# Substitutions at a nanobody interface with a YkuS family protein

The target is a YkuS family protein from Clostridia.

Target sequence: MPRRVAVEKDLSAIGDHLAENGLEVERVDMTDLTPSRLQGYGAVVISGQTTNFMGMEDIKAKVPVIEAAGKTADEITAMVKERLLLQD

Starting nanobody, numbered sequentially along the chain: QVQLVESGGALVQPGGSLRLSCAASGFTSSNAIMRWYRQAPGKEREWVAAILLSDGLTTYEDSVKGRFTISRDDARNTVYLQMNSLKPEDTAVYYCAAQEFYSDFRLNWRNGIKHWGQGTQVTVSS

Computed backbone of the complex, before any changes:
């Protein structure tokens, strides 16, 4: 089953790149991610720039999380696709 | 041509352990997801566990979490399923499957080829 990819709103270029590669992207504010919303995502892409995301342990337990820092858009795309395929 | 050969199926008592092997030939291990499925008599085939060969990420069906471990030996192109604390409901034919993917996912990333082994019988009974 195809799953959507949540992308932190500030990562607009990465979100665009993922969409151009055929992924179903939802742009999200990380404060809006609740456990119930995570059911619809196959992966979550975040910047990795703030410790405020360390409440992320609950999110990481439910969905693959990819930190964008230090990675190209192509690397992030491959990582997302791999995680989506793994859950298939 | 990809070929998968399962082995290690046996009759074991409840609470016992068993290790299944899936020997793969014909592809590189780094560009695939390896999966175990099982099919009990009269039931549909169900997914059990998977491993992403690029970085070793694993996932498990809920009823086997904590009891089964999928792992790999890249030197031998072999994937294992270690099954502990076996129960009668684990009785099934276990199948190894491979989903290859290309390094360029742009056009065909969901078109990965699935390859199936012939299965190995696991029976958990007194």
């Amino acid at each position: 089953m195809p799953r959507r990819v949540a992308v932190e709103k500030d990562l607009s270029a990465i979100g665009d790149h993922l969409a151009e590669n055929g992924l179903e992207v939802e742009r999200v504010d990380m404060t809006d991610l609740t456990p119930s919303r995570l059911q619809g995502y196959g992966a979550v892409v975040i910047s990795g720039q703030t410790t405020n995301f360390m409440g992320m342990e609950d999110i990481k337990a439910k969905v693959p999380v990819i930190e964008a820092a230090g990675k190209t858009a192509d690397e992030i795309t491959a990582m997302v696709k791999e995680r989506l395929l793994l859950q298939d | 041509q990809v070929q998968l050969v399962e082995s290690g199926g046996a009759l074991v008592q409840p609470g016992g352990s068993l290790r299944l092997s899936c020997a793969a030939s014909g592809f590189t291990s780094s560009n695939a997801i390896m999966r175990w499925y099982r099919q009990a008599p009269g039931k549909e085939r169900e997914w059990v566990a998977a491993i992403l060969l690029s970085d070793g990420l694993t996932t498990y069906e809920d009823s086997v979490k904590g009891r089964f471990t999928i792992s790999r030996d890249d030197a031998r192109n072999t994937v294992y399923l270690q099954m502990n604390s076996l129960k009668p409901e684990d009785t099934a034919v276990y199948y190894c499957a491979a989903q290859e993917f290309y390094s360029d996912f742009r056009l065909n990333w969901r078109n990965g080829i699935k390859h199936w082994g012939q299965g190995t019988q696991v029976t958990v009974s007194s």

Nothing here is measured: all structures and all effects on binding are the predictions of a model.

## The CDR loops against the target's C-terminal helix

The first trial combines p.Met34Val with p.Phe105Pro and gives a poorer predicted binder. Binder Met34 has no persistent contact, whereas Phe105 lies against target Ala78, Lys81 and Glu82 and forms a backbone hydrogen bond to Lys81. Proline restricts the backbone and lacks an amide hydrogen, so it may disturb this arrangement, but the variant cannot be placed reliably. The starting design remains the current lead.

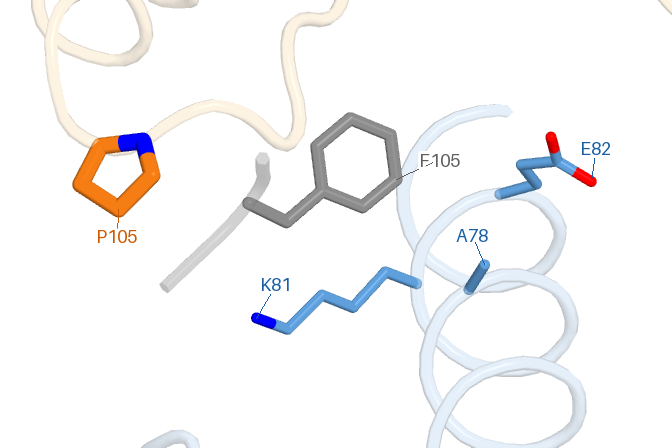
The p.Phe105Pro variant is laid onto the earlier pose, with the old side chain gray, the new one orange and target Ala78, Lys81 and Glu82 blue. Dashes in these pictures mark polar contacts in a single prediction; some don't hold up in repeat predictions, and the text doesn't count them.

With p.Ala50Leu and p.Arg106Gln, the modelled interaction gets much weaker. Binder Ala50 only grazes target Leu86, as Arg106 does target Asn21 and Lys81. Crowding by leucine or the loss of a positive charge could matter, but such light contacts do not explain so large a decline, and no dependable pose emerges.

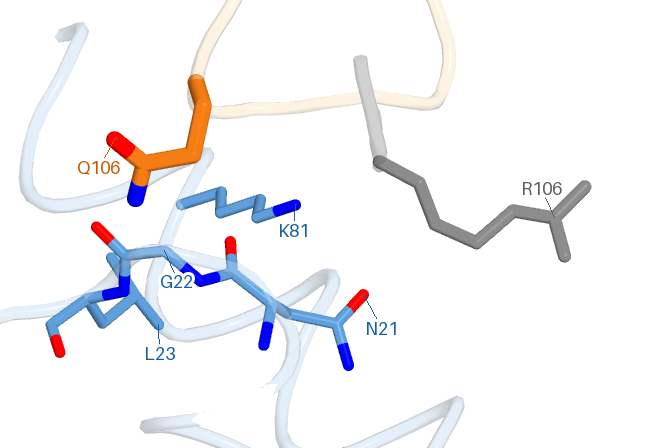
An overlay on the earlier pose shows p.Arg106Gln beside target Asn21, Gly22, Leu23 and Lys81.

Together, p.Arg35Ser, p.Thr59Ser, p.Phe105Ile and p.Arg110Lys are predicted to diminish binding. In the current lead, Arg35 hydrogen-bonds to the backbone of target Leu85 and Leu86, and Thr59 rests on that same Leu86. Serine has neither arginine's reach nor threonine's methyl group, although an uncertain pose leaves all four substitutions as possible causes.

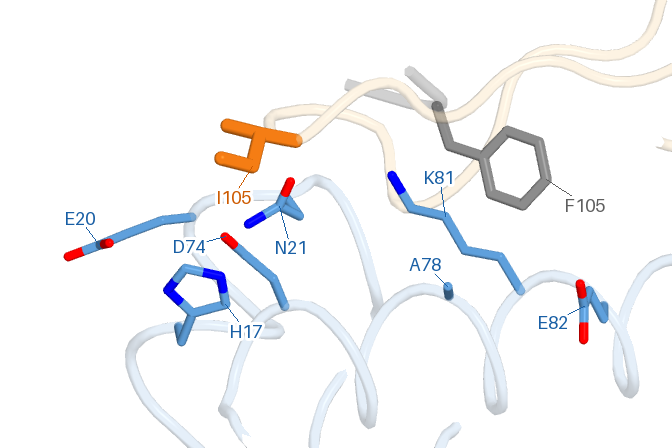
Superimposed on the earlier pose, p.Phe105Ile appears with target residues including Ala78, Lys81 and Glu82.

A variant carrying p.Glu100Phe, p.Phe101Trp, p.Phe105Arg and p.Trp109Tyr is less likely to bind, by the model. Three aromatic contacts change at once: binder Phe101 on target Glu82 and Leu85, Phe105 around target Lys81, and Trp109 among target Leu23, Lys81, Leu84 and Leu85. The replacements may fit these surfaces less well, but their placement is unresolved.

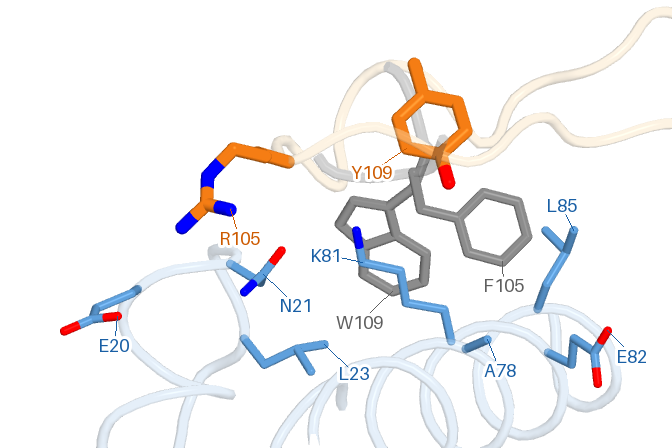
The substitutions p.Trp109Tyr and p.Phe105Arg are drawn with target residues including Leu23, Ala78, Lys81 and Leu85.

The set p.Arg35His, p.Leu57Tyr, p.Phe101Lys and p.Arg110Tyr is predicted to be harmful. Binder Leu57 ordinarily sits against target Arg83 and Leu86, where tyrosine would need more room. Lysine at position 101 would bring charge toward target Leu85, and histidine may fall short of the backbone that Arg35 reaches. Without a trustworthy pose, these remain inferences.

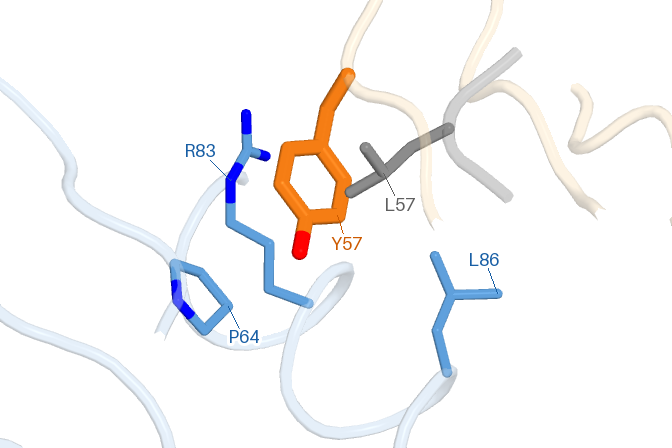
Target Pro64, Arg83 and Leu86 are shown around p.Leu57Tyr.

Pairing p.Gln99Met with p.Arg110Gly weakens the modelled interaction. Both original residues are peripheral, with Gln99 brushing target Leu85 and Arg110 brushing target Leu84 and Asp88. Glycine might loosen CDR3, but the contacts offer little explanation and the variant finds no convincing orientation.

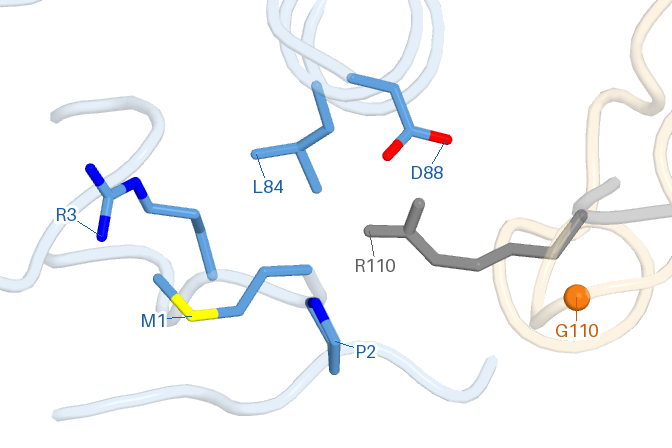
The p.Arg110Gly variant is overlaid on the earlier pose near target Met1, Pro2, Arg3, Leu84 and Asp88.

## CDR3 beside target Lys81

Made alone on the starting design, p.Phe105Tyr is predicted to be harmless but brings no advantage, and it is not retained. Tyrosine keeps the backbone hydrogen bond to target Lys81 while giving up the ring's packing, and binder Arg35 loses its bond to target Leu86. This suggests that aromatic packing at position 105 is dispensable.

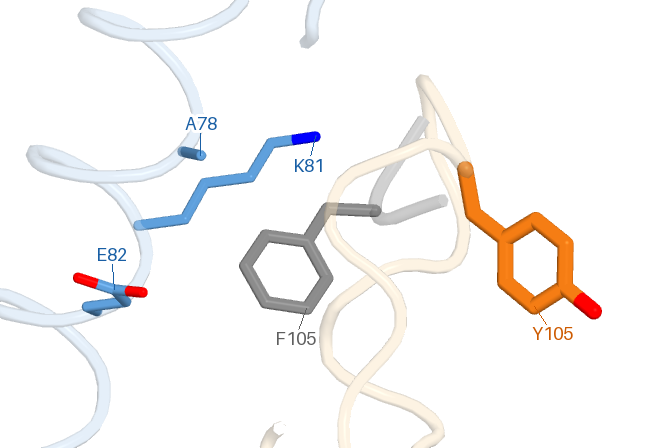
The substitution p.Phe105Tyr is seen with target Ala78, Lys81 and Glu82.

The combination of p.Phe101Ile, p.Tyr102Asp, p.Ser103Ile and p.Phe105Ser yields a better predicted binder, which becomes the current lead. Where Ser103 has no lasting contact, Ile103 covers target Ala78 and Lys81 and adds a backbone hydrogen bond to the latter. Ser105 preserves its own backbone bond to that lysine, Ile101 holds target Leu85 but releases Glu82, and position 102 stays out of contact.

Elsewhere, binder Arg106 gains a bond to the backbone of target Glu20 and settles against Asn21, while binder Arg35 loses its bond to target Leu86. Hydrophobic coverage appears to shift from position 105 to 103, although no single substitution can be credited.

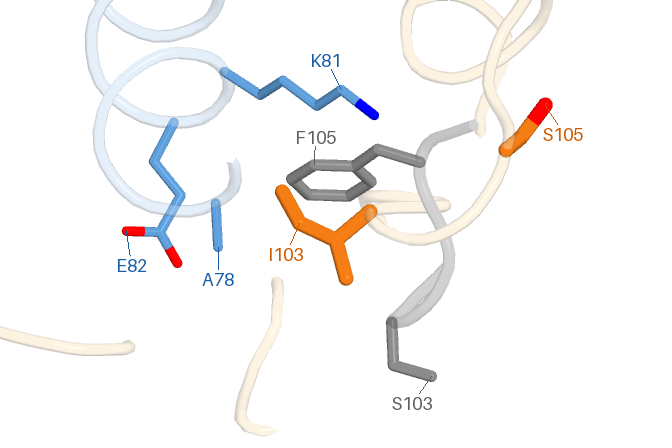
Both p.Phe105Ser and p.Ser103Ile are shown beside target Ala78, Lys81 and Glu82.

## Target Leu85 to Asp88 and the interface rim

The modelled interaction gets stronger with p.Ile33Val and p.Thr59Ile, and both are carried forward. Val33 retains the contacts with target Leu85 and Leu86, while Ile59 reaches target Gln87 as well as Leu86. Exchanging a hydroxyl for hydrocarbon plausibly suits this leucine surface. Binder Gln99, Ile101 and Arg110 also gain packing against target Leu85, Glu82 and Asp88, respectively, so the benefit may be distributed.

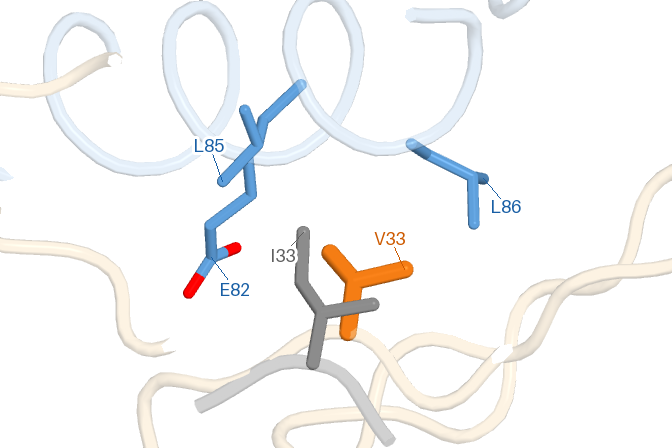
The substitution p.Ile33Val is drawn with target Glu82, Leu85 and Leu86.

Introducing p.Ile113Tyr leaves predicted binding essentially unchanged, and the current lead stands. Neither side chain engages the target steadily. Binder Arg110 loses its packing against target Leu85, apparently at little cost.

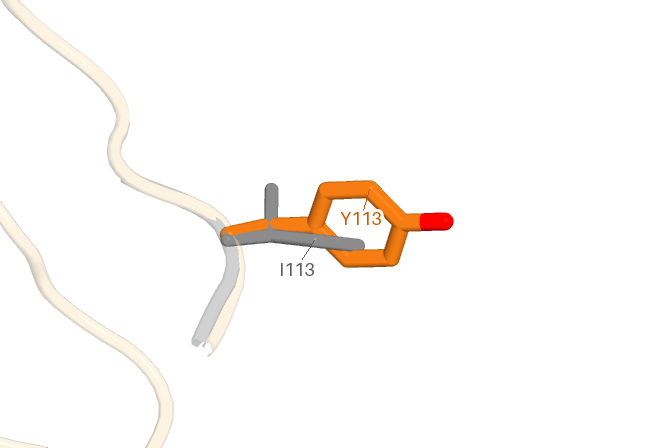
The site of p.Ile113Tyr has no target residue near enough to be drawn.

The substitutions p.Val33Trp and p.Arg110Phe make the design far less likely to bind, by the model. Val33 fits against target Leu85 and Leu86, where an indole ring may be too large. Arg110 by now touches target Leu85 and forms a salt bridge with Asp88, a pairing that phenylalanine cannot supply. The variant has no reliable pose, and the two effects cannot be separated.

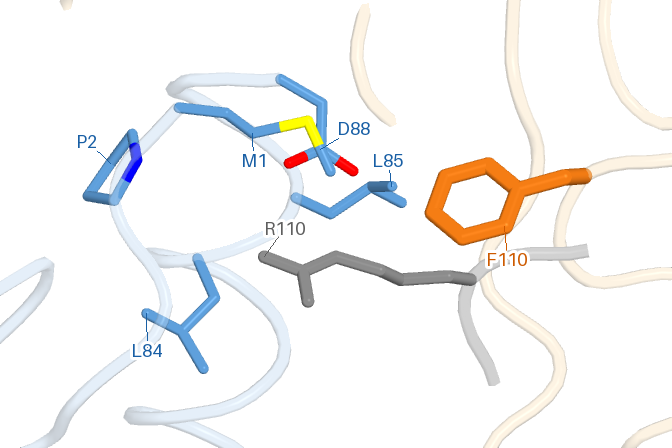
Laid onto the earlier pose, p.Arg110Phe appears with target Met1, Pro2, Leu84, Leu85 and Asp88.

A trial of p.Leu52Tyr, p.Leu57Ile, p.Asp104Ser and p.Arg106Asn produces a much poorer predicted binder. Both binder leucines contact target Leu86, with Leu52 also meeting target Glu82 and Leu57 meeting target Pro64 and Arg83. Binder Asp104 only skims target Lys81. Reshaping the leucines could spoil their fit, and asparagine may be too short to keep Arg106's bond to target Glu20, but the modelled complex is too uncertain to tell.

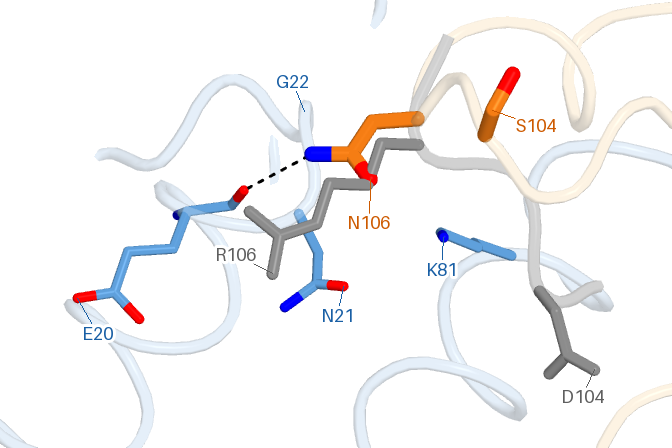
Target Glu20, Asn21, Gly22 and Lys81 accompany p.Arg106Asn and p.Asp104Ser.

On its own, p.Asn31Leu is predicted to boost binding, and it joins the current lead. Asn31 makes marginal contact with target Glu82, and Leu31 has no steady partner, so the effect seems indirect. Binder Ile101 gains contact with target Lys81, and binder Asp55 no longer lies close to the like charge of target Glu82, although Arg110 leaves target Leu85. Reduced repulsion is one plausible contribution.

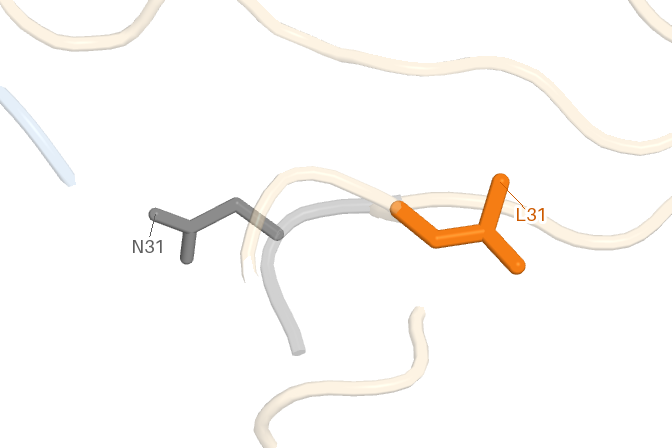
For p.Asn31Leu, the old binder is laid onto the new pose, with no target residue close enough to draw.

Combining the reversion p.Ile59Thr with p.Arg110Leu is predicted to diminish binding sharply. Thr59 keeps target Leu86 but loses Gln87, and Leu110 trades the salt bridge with target Asp88 for packing against Leu85. Binder Leu57 also parts from target Pro64, and Trp109 from target Leu85. The new hydrophobic contact apparently cannot offset these losses.

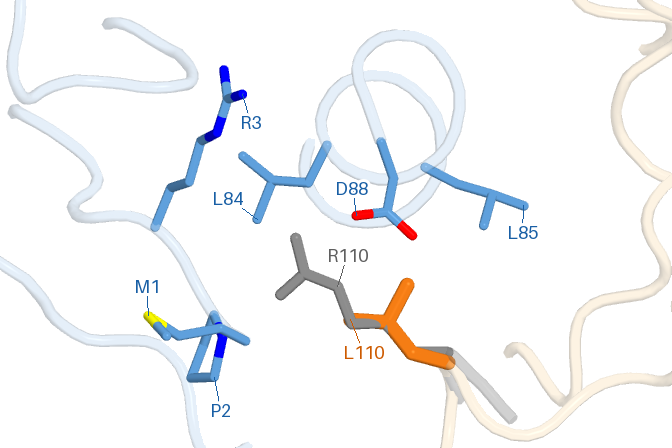
The substitution p.Arg110Leu is shown with target residues including Leu84, Leu85 and Asp88.

## The surface between target Leu23 and the C-terminal helix

With p.Ser105Asp and p.Trp109Glu, the modelled interaction becomes far weaker. Asp105 maintains the backbone bond to target Lys81, but Glu109 keeps none of tryptophan's contacts with target Leu23, Lys81, Leu84 and Leu85. Binder Ile103 also loses its packing against that lysine, and Arg110 its salt bridge. A carboxylate is poorly suited to this largely nonpolar patch, making position 109 the likelier cause, though it is not tested alone.

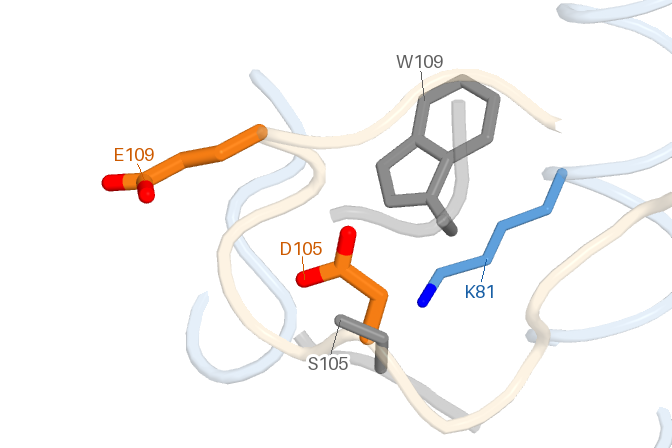
With the old binder laid onto the new pose, p.Trp109Glu and p.Ser105Asp are shown with target Lys81.

The pair p.Ile103Pro and p.Leu107Lys is predicted to be very harmful. Pro103 loses the packing against target Ala78 and Lys81, and the backbone bonds from binder positions 103 and 105 to Lys81 both disappear. Lys107, like the leucine before it, only brushes the region around target Gly22. Proline probably distorts the stretch of CDR3 that presents those bonds.

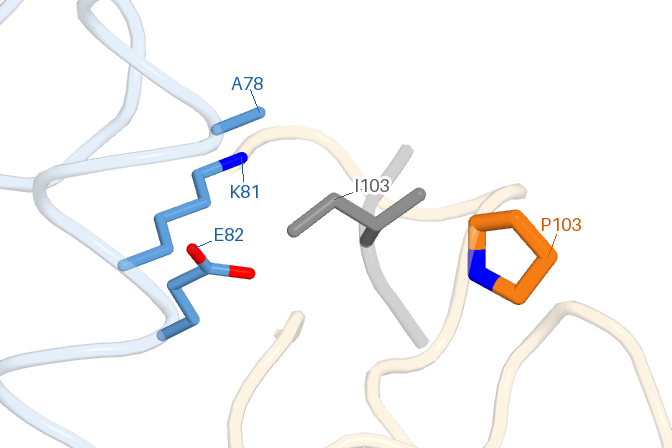
The substitution p.Ile103Pro is drawn with target Ala78, Lys81 and Glu82.

## The base of CDR2 near target Leu86

The single substitution p.Ala50Gly gives a poorer predicted binder and is not kept. Either residue makes only glancing contact with target Leu86. Binder Arg35 and Tyr37 gain contacts with target Asp88, as does Trp47 with target Gln87, but Ser54 loses its hydrogen bond to target Glu82 and Trp109 its packing against target Leu85. Removing the methyl group may let the binder shift toward the target's tail at the expense of more useful helix contacts.

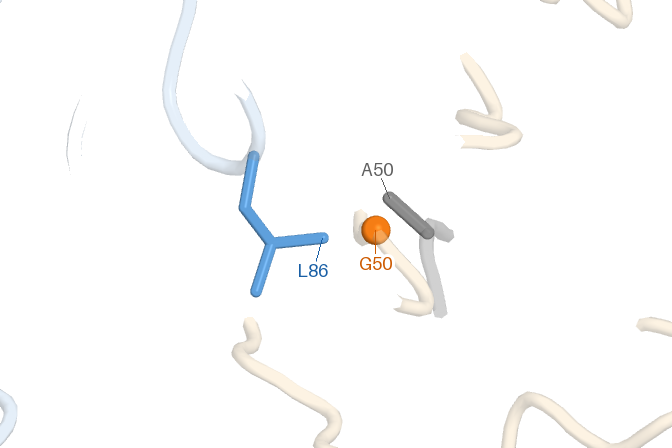
Target Leu86 is shown beside p.Ala50Gly.

## The interface as a whole

The best design is the lead established by p.Asn31Leu, which also carries p.Ile33Val, p.Thr59Ile, p.Phe101Ile, p.Tyr102Asp, p.Ser103Ile and p.Phe105Ser. It is a far better predicted binder than the starting nanobody, and its interface is modelled with moderate confidence.

Final sequence: QVQLVESGGALVQPGGSLRLSCAASGFTSSLAVMRWYRQAPGKEREWVAAILLSDGLTIYEDSVKGRFTISRDDARNTVYLQMNSLKPEDTAVYYCAAQEIDIDSRLNWRNGIKHWGQGTQVTVSS

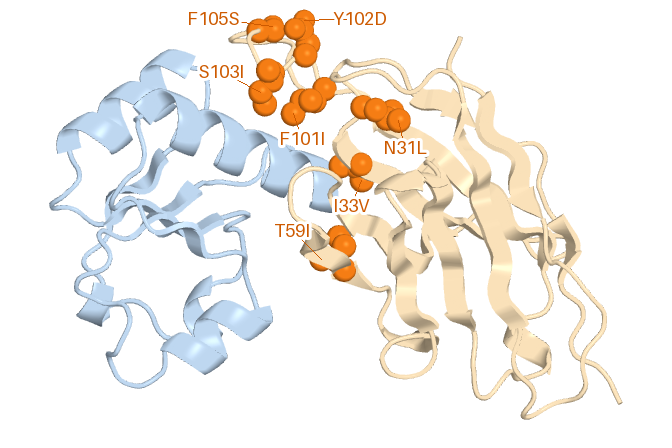
The final complex shows the target in pale blue and the binder in pale orange, with side chains that differ from the start as orange spheres.

The predictions favor a binder that covers the target's C-terminal helix with nonpolar side chains. Aliphatic residues at binder positions 33, 52, 57, 59 and 101 surround target Leu85 and Leu86. Binder Ile103 covers target Ala78 and Lys81, and Trp109 spans the patch between target Leu23 and the helix.

They also favor polar anchors around this core. Binder positions 103 and 105 make backbone bonds to target Lys81, with serine sufficient at 105. Binder Arg35 and Arg106 reach the target backbone, Ser54 bonds to target Glu82, and Asp55 and Arg110 pair with target Arg83 and Asp88, respectively.

The predictions disfavor proline at binder position 103 or 105, an acid at 109, bulky rings at 33, 52 or 57, and replacement of Arg35 or Arg110, although each of these warnings comes from combined substitutions. At position 50 they favor keeping alanine, since glycine alone weakens the modelled interaction even as new contacts form at the target's tail.